# An antibody Fv against an FAD-binding FR-type domain

The binder covers a surface where a helix and neighboring loops present hydrophobic side chains, next to a loop rich in charged residues. This surface belongs to an FAD-binding FR-type domain-containing protein from an Actinomycetales bacterium. All structures and binding outcomes here come from computation, and none has been measured.

Target sequence: MTVAASLAITARAAGFIARTKVMFARPVVEIGGIVHEFNWLTTHRFVMRPGPQRITVYFKRKESTGAHATTTIDVLPGETVHLVATLEGKGRFSLKMRRDRMDPRTADRAV

Starting Fv: VH: DVKLQESGGGSVKLGGSLKLSCVVSGFTLSNYTMSWVRQTPEKRLELVAVISKLFNLTYYPDNVKGRFTISRDNAENTLYLQMSSLKSEDTALYYCARFGDSDPAMSYWGQGTSVTVSS VL: DIQLTQSPASLAVSLGQRATISCRASQSLGDDDSNRVHWYQHKPGQPPKLLIKYTSELASGVPARFSGSGSGTDFTLNIHPVEEEDTATYYCQHFFDHGLTFGGGTKLEIK

Predicted starting complex, target first:
């Protein structure tokens, strides 16, 4: 039985130019070919298959998309990858990742 | 009927402060991106501030950044512009404006409230 | 950052003729949605009125005698046939990649 992996993503825009570019846009993440529209500034969790996954983050406006940024990660079963996608000025999203996985030994300690 | 009504304009000394209000009706304020636009004595239109329907993201051009704050009270259907450290170039007719649902253009405007900054 | 230069600064047009108003950006406005301008009509004592959005889309309730076109750095508002009520100042406006900027205005008078 395969334990699912997860992506926890937050998208934001910093500075004048970036904010005007996305003021009428939605953030989008493509995970292994599956497209998800979500919301700015809140963390959204998406279940994904373990193993190598291509992650693309972009924004979507009425007639266009932009700021595409792509990375490939090899996600372990039960792993949560935390991703902060930041658009600053011109160009692509900057993707900052942190891997987070529940340590079984830590989870043992009841209160 | 979409309506926007500005108020709070008047005369103020250099370095002073003033708070403008825009009461709206015919729509839910939180569902729309809103702006303040001013017309200078030279008849130029200038953006002053924008507040996005998405997460209340704000935008200010450099000449007012740090001095002006746009905000809204959705329960009172009122948009605000807090102005401080006022300069002579801030003398203008100030309009409250609403963008379209998904459009970067301002479809509805109020009648304006006049601000005069004097020494 | 970006400037929108309108020309002419003023023009006088005979009733029933064509008025052509130009808006030029100091540099490329970007791609897709960003390479668009919006047009406003402003009569003294009234708020500005949206005429054209996305370069060529008529706003609700605007007569078909108004039209817009352009791309790259050059954009045009056309009024044909010109009617008495068209006496006003016309402004172009950009939003997105370069903030929100208005042109300096073009005053139209009916001879």
């Amino acid at each position: 039985m395969t334990v699912a992996a997860s992506l926890a993503i937050t998208a934001r825009a910093a500075g004048f130019i970036a904010r005007t570019k996305v003021m009428f846009a939605r953030p989008v993440v493509e995970i292994g070919g599956i497209v998800h529209e979500f919301n700015w500034l809140t963390t959204h969790r998406f279940v994904m298959r373990p193993g190598p996954q291509r992650i693309t983050v972009y924004f979507k406006r009425k007639e266009s998309t932009g700021a595409h940024a792509t990375t490939t990660i090899d996600v372990l079963p039960g792993e949560t990858v935390h991703l902060v996608a930041t658009l600053e000025g011109k160009g692509r999203f900057s993707l900052k990742m942190r891997r987070d996985r529940m340590d079984p030994r830590t989870a043992d300690r009841a209160v | 009927d979409v309506k926007l009504q500005e108020s709070g304009g008047g005369s103020v000394k250099l370095g002073g402060s003033l708070k403008l209000s825009c009461v709206v009706s015919g729509f839910t304020l939180s569902n729309y991106t809103m702006s303040w636009v001013r017309q200078t004595p030279e008849k130029r239109l200038e953006l002053v501030a924008v507040i996005s329907k998405l997460f209340n993201l704000t935008y200010y051009p450099d000449n007012v950044k740090g001095r002006f704050t746009i905000s809204r009270d959705n329960a009172e259907n009122t948009l605000y512009l807090q102005m401080s450290s006022l300069k002579s170039e801030d003398t203008a007719l100030y309009y409250c404006a609403r963008f379209g649902d998904s459009d970067p253009a301002m479809s509805y405007w109020g009648q304006g409230t006049s601000v005069t900054v004097s020494s | 950052d970006i400037q929108l230069t309108q020309s002419p600064a003023s023009l006088a047009v005979s009733l029933g003729q064509r008025a052509t108003i130009s808006c030029r950006a100091s540099q490329s406005l970007g791609d897709d949605d960003s390479n668009r301008v919006h047009w406003y009509q402003h009569k003294p004592g009234q708020p500005p009125k949206l005429l054209i959005k996305y370069t060529s889309e008529l706003a609700s309730g605007v007569p078909a005698r108004f039209s817009g076109s352009g791309s790259g750095t050059d954009f045009t508002l056309n009024i044909h046939p010109v009617e008495e009520e068209d006496t006003a100042t016309y402004y172009c406006q950009h939003f997105f990649d370069h903030g929100l900027t208005f042109g300096g205005g073009t005053k139209l008078e009916i001879k």

Numbering runs sequentially along each chain. Binder residues are marked heavy or light, and all others belong to the target. Each mutant is compared with the baseline, the best design up to that point.

At the start, the heavy chain rests on F16, R19, M23, F24, W40 and L41. The light chain shares M23 and F24 and meets the loop from R61 to S64.

## 1. What does heavy L54G do?

It leaves predicted binding about the same, and the baseline stands. Heavy L54, in CDR-H2, lies against W40, whereas glycine keeps no steady contact. The leucine's packing therefore seems to contribute little.

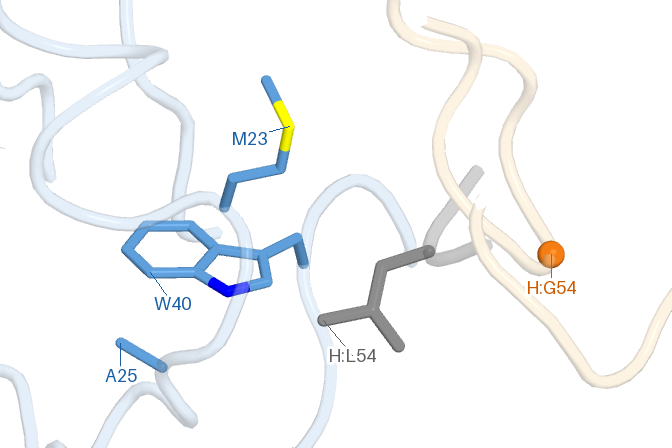
Heavy L54G near target M23, A25 and W40, with the old side chain in gray, the new in orange and target residues in blue. These views use one predicted model apiece and draw its polar contacts as dashes; some don't hold up in repeat predictions, and the text doesn't count them.

## 2. How does heavy L57F fare?

This swap is predicted to stabilize the complex and becomes the baseline. At this CDR-H2 position, leucine packs only against R19, while phenylalanine also reaches F16 and M23. Its broad ring probably covers more of the nonpolar surface along the target helix.

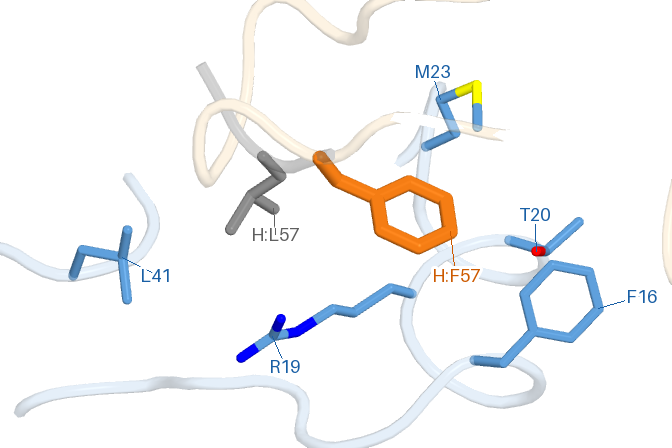
Heavy L57F beside target F16, R19, T20 and M23.

## 3. What comes of heavy F57Q with light Y54D?

The result is a predicted loss, so neither swap is kept. Heavy Q57 retains R19 but lets go of F16 and M23. In CDR-L2, light D54 trades the tyrosine's packing on K62 and E63 for a salt bridge to K62. The new charge pair apparently cannot make up for the lost ring contacts, though either swap could be responsible.

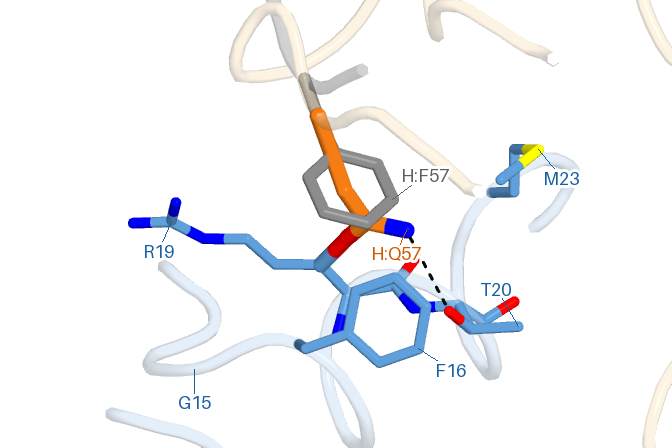
Heavy F57Q beside target F16, R19, T20 and M23.

## 4. What happens with heavy F57H and light S34D?

Together they give a predicted gain and form the new baseline. Heavy H57 gives up M23 but still packs on F16 and R19, and it hydrogen bonds to T20, including its backbone. In CDR-L1, light S34 only grazes R61, whereas aspartate forms a salt bridge with it. A polar ring and a complementary charge are both plausible contributors, and this mutant cannot separate them.

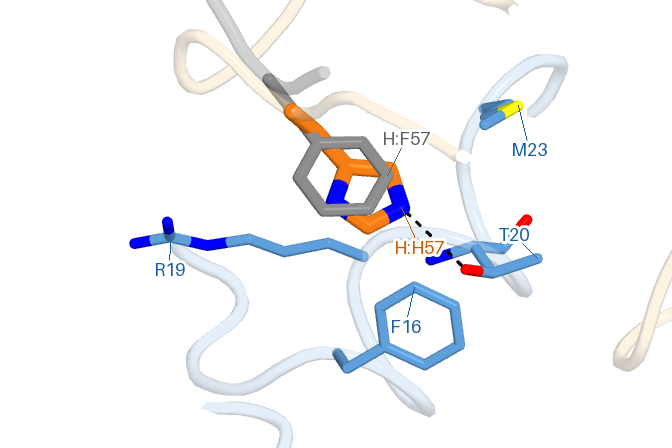
Heavy F57H with target F16, R19, T20 and M23.

## 5. How does the complex respond to light D33S/Y54P?

The pair is predicted to destabilize it greatly and is dropped. Light D33, in CDR-L1, packs on R61 and E63 and hydrogen bonds to S64 and the backbone from K62 to S64. Light Y54 lies against K62 and E63. Neither replacement holds a steady contact.

Light D32 picks up a hydrogen bond to S64, but light R36 loses its salt bridge to E63 and heavy H57 loses a hydrogen bond to T20. Serine may be too short to hold this loop, and proline may distort CDR-L2.

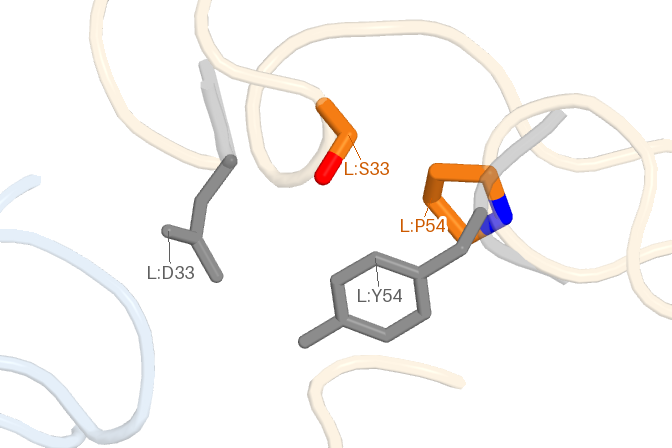
Light D33S/Y54P, with the old binder overlaid on the new pose and no target residue near enough to draw.

## 6. What is the effect of light F95I/F96I?

A large predicted loss follows, and the baseline is unchanged. In CDR-L3, light F95 packs against M23 and F24, while light F96 just brushes T20. Neither isoleucine makes steady contact, and light D33 loses backbone hydrogen bonds to K62 and E63. The missing ring at light 95 is the likelier cause, since it made more contact, but the swaps are not separated.

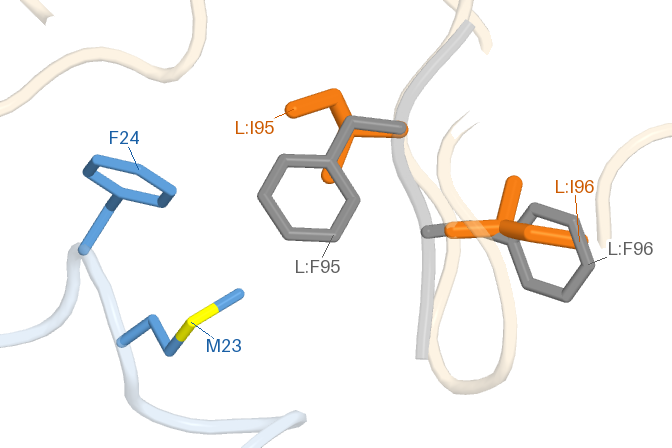
Light F95I/F96I near target M23 and F24.

## 7. What about light F95W?

Predicted binding holds level, and the swap is not adopted. Tryptophan packs on M23 and F24 just as phenylalanine does. The site appears to accept a larger ring without rewarding it here.

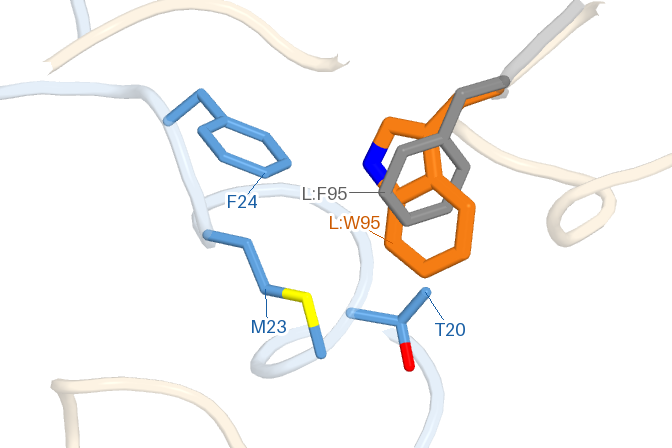
Light F95W beside target T20, M23 and F24.

## 8. Where does heavy S102N/D103Q lead?

The prediction hardly moves, so the baseline stays. Both of these CDR-H3 positions only skim the target. Heavy N102 extends the serine's faint contact with F24 to A25 and R26, while heavy Q103 stays near F24 and loses a weak touch on K62. Exchanging such marginal contacts seems to matter little.

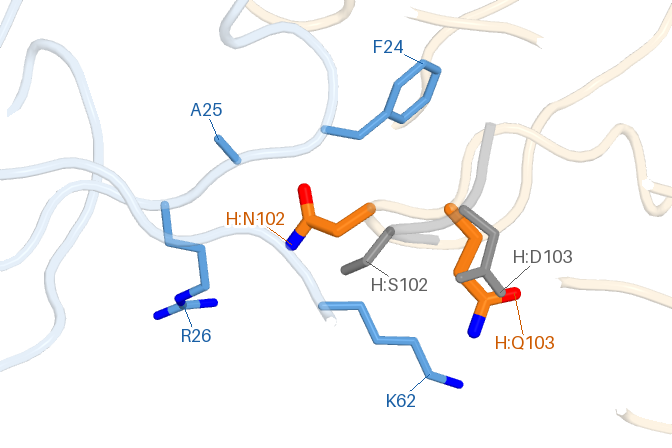
Heavy S102N/D103Q near target F24, A25, R26 and K62.

## 9. How does heavy F55N fare alongside light D33Y?

This mutant is predicted to destabilize the complex severely and is set aside. Heavy F55, in CDR-H2, packs among R12, A13, R19, V22, W40 and L41. Asparagine keeps only W40 and L41, adding a hydrogen bond to the W40 backbone. Light Y33 touches E63 but makes none of the aspartate's hydrogen bonds.

The pose shifts, carrying heavy H57 from F16 and R19 over to W40 and L41. Two likely anchors change at once, so the loss cannot be pinned on either.

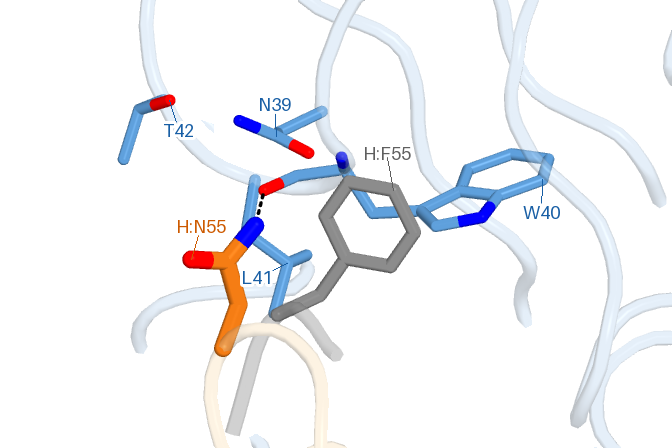
Heavy F55N near target N39, W40, L41 and T42, with the old binder overlaid on the new pose.

## 10. What does light L100F bring?

It brings no appreciable predicted change and is not carried forward. Light L100, in CDR-L3, has no steady contact, and phenylalanine only just reaches M23 and F24. Meanwhile light F95 loses M23 and light Y54 loses E63, so the extra bulk may simply redistribute the packing.

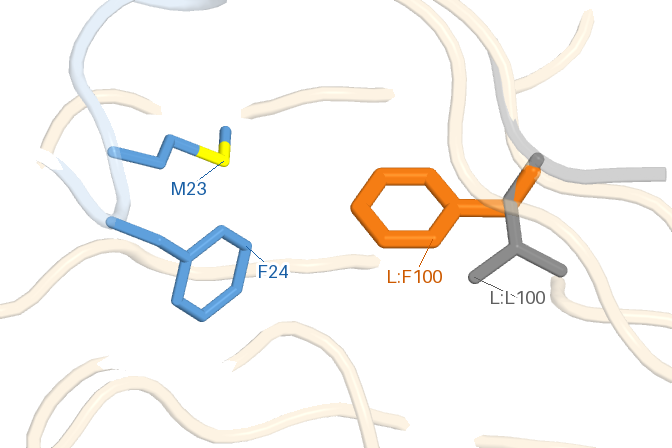
Light L100F near target M23 and F24.

## 11. What follows from light Y54K/F96M?

The predicted loss is large, and the baseline remains. The swaps remove the tyrosine lying on K62 and E63 and the phenylalanine brushing T20. Lysine could be repelled by K62, but the mutant cannot be placed reliably on the target, so there are no new contacts to test that idea.

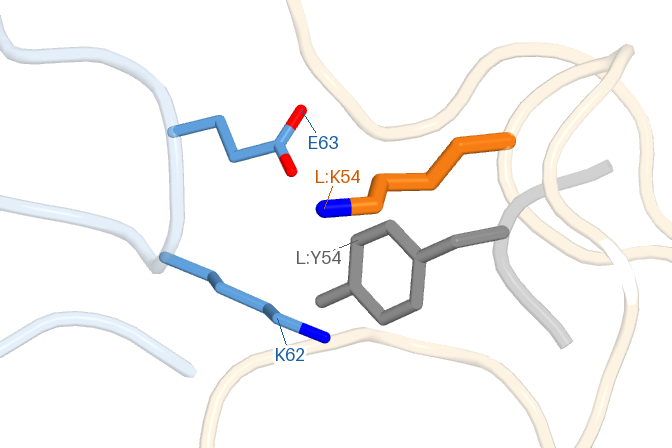
Light Y54K with target K62 and E63.

## 12. How does light R36S/D97K turn out?

It is predicted to destabilize the complex, and both swaps are discarded. Serine ends the salt bridge from light R36, in CDR-L1, to E63. In CDR-L3, light D97 pairs with K21 and R61, whereas lysine merely grazes T20. Losing these charge pairs and placing a positive group near basic residues could both contribute.

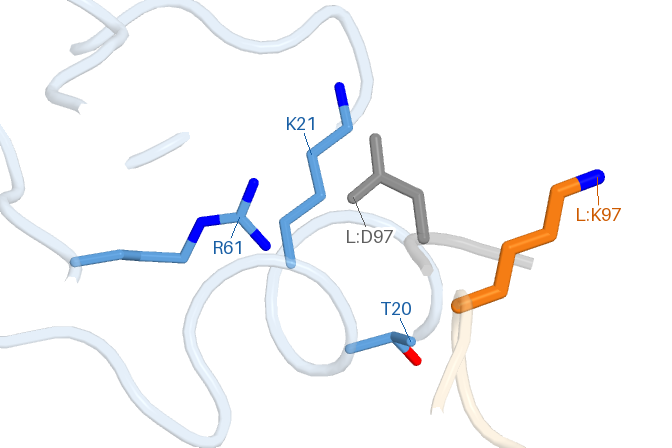
Light D97K near target T20, K21 and R61.

## 13. What does heavy L54R/S102L do?

The two swaps yield a predicted gain and become the baseline. Heavy R54 keeps the packing on W40 and adds hydrogen bonds to its backbone and to T42. Heavy L102 replaces a faint touch on F24 with packing against A25, R26 and K62.

Heavy T33 and heavy K53 also gain hydrogen bonds to the backbone of M23 and A25 respectively, while heavy Y59 leaves F16 and light D97 loses its bridge to R61. Longer side chains seem to reach unused surface, though neither swap is tested alone.

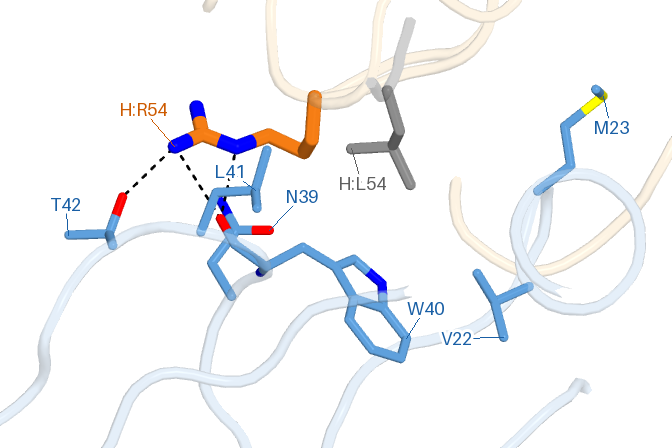
Heavy L54R near target M23, W40, L41 and T42.

## 14. What is the outcome of light D32G/F95W?

The pair is predicted to stabilize the complex and is kept. Light D32, in CDR-L1, has no steady target contact in this baseline, and neither does glycine. Light W95 packs on the same M23 and F24 as phenylalanine. The contacts do not explain the gain. Light F95W alone was neutral, which hints at a role for the glycine, but that was on an earlier baseline.

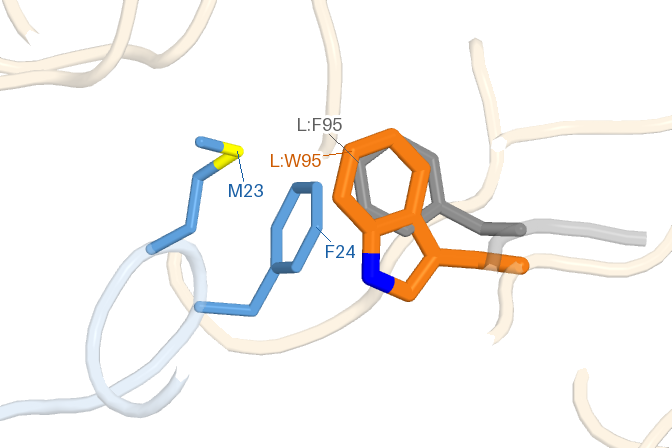
Light F95W against target M23 and F24.

## What does this target want from a binder?

Mutant 14 is the best design overall, with a confidently modelled interface and a large predicted gain over the start. It carries heavy L54R/L57H/S102L and light D32G/S34D/F95W.

Final Fv: VH: DVKLQESGGGSVKLGGSLKLSCVVSGFTLSNYTMSWVRQTPEKRLELVAVISKRFNHTYYPDNVKGRFTISRDNAENTLYLQMSSLKSEDTALYYCARFGDLDPAMSYWGQGTSVTVSS VL: DIQLTQSPASLAVSLGQRATISCRASQSLGDGDDNRVHWYQHKPGQPPKLLIKYTSELASGVPARFSGSGSGTDFTLNIHPVEEEDTATYYCQHWFDHGLTFGGGTKLEIK

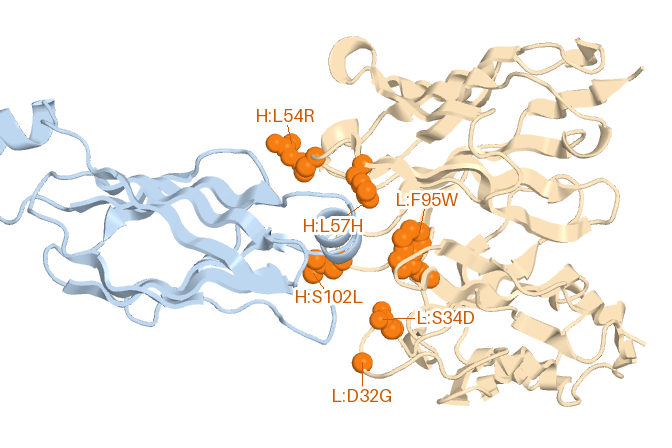
The final complex, with the target in pale blue, the binder in pale orange and side chains that differ from the start as orange spheres.

On the hydrophobic surface, the predictions favor rings: phenylalanine at heavy 55 against W40 and L41, histidine or phenylalanine at heavy 57 against F16 and R19, and tryptophan or phenylalanine at light 95 on M23 and F24. Heavy T33, heavy F99 and heavy P104 also cover F24. At the edges, the favored combination is arginine at heavy 54, reaching W40 and T42, with leucine at heavy 102, reaching A25 and R26.

Along the charged loop, they favor hydrogen bonds and complementary charges. Light D33 holds the backbone, light D34 pairs with R61, light E57 with K62 and light R36 with E63, while light Y54 packs alongside.

The predictions argue against removing the central rings, replacing light D33 or light Y54, and putting lysine near the target's basic residues. Those warnings all come from paired swaps, so each is less certain for any single position.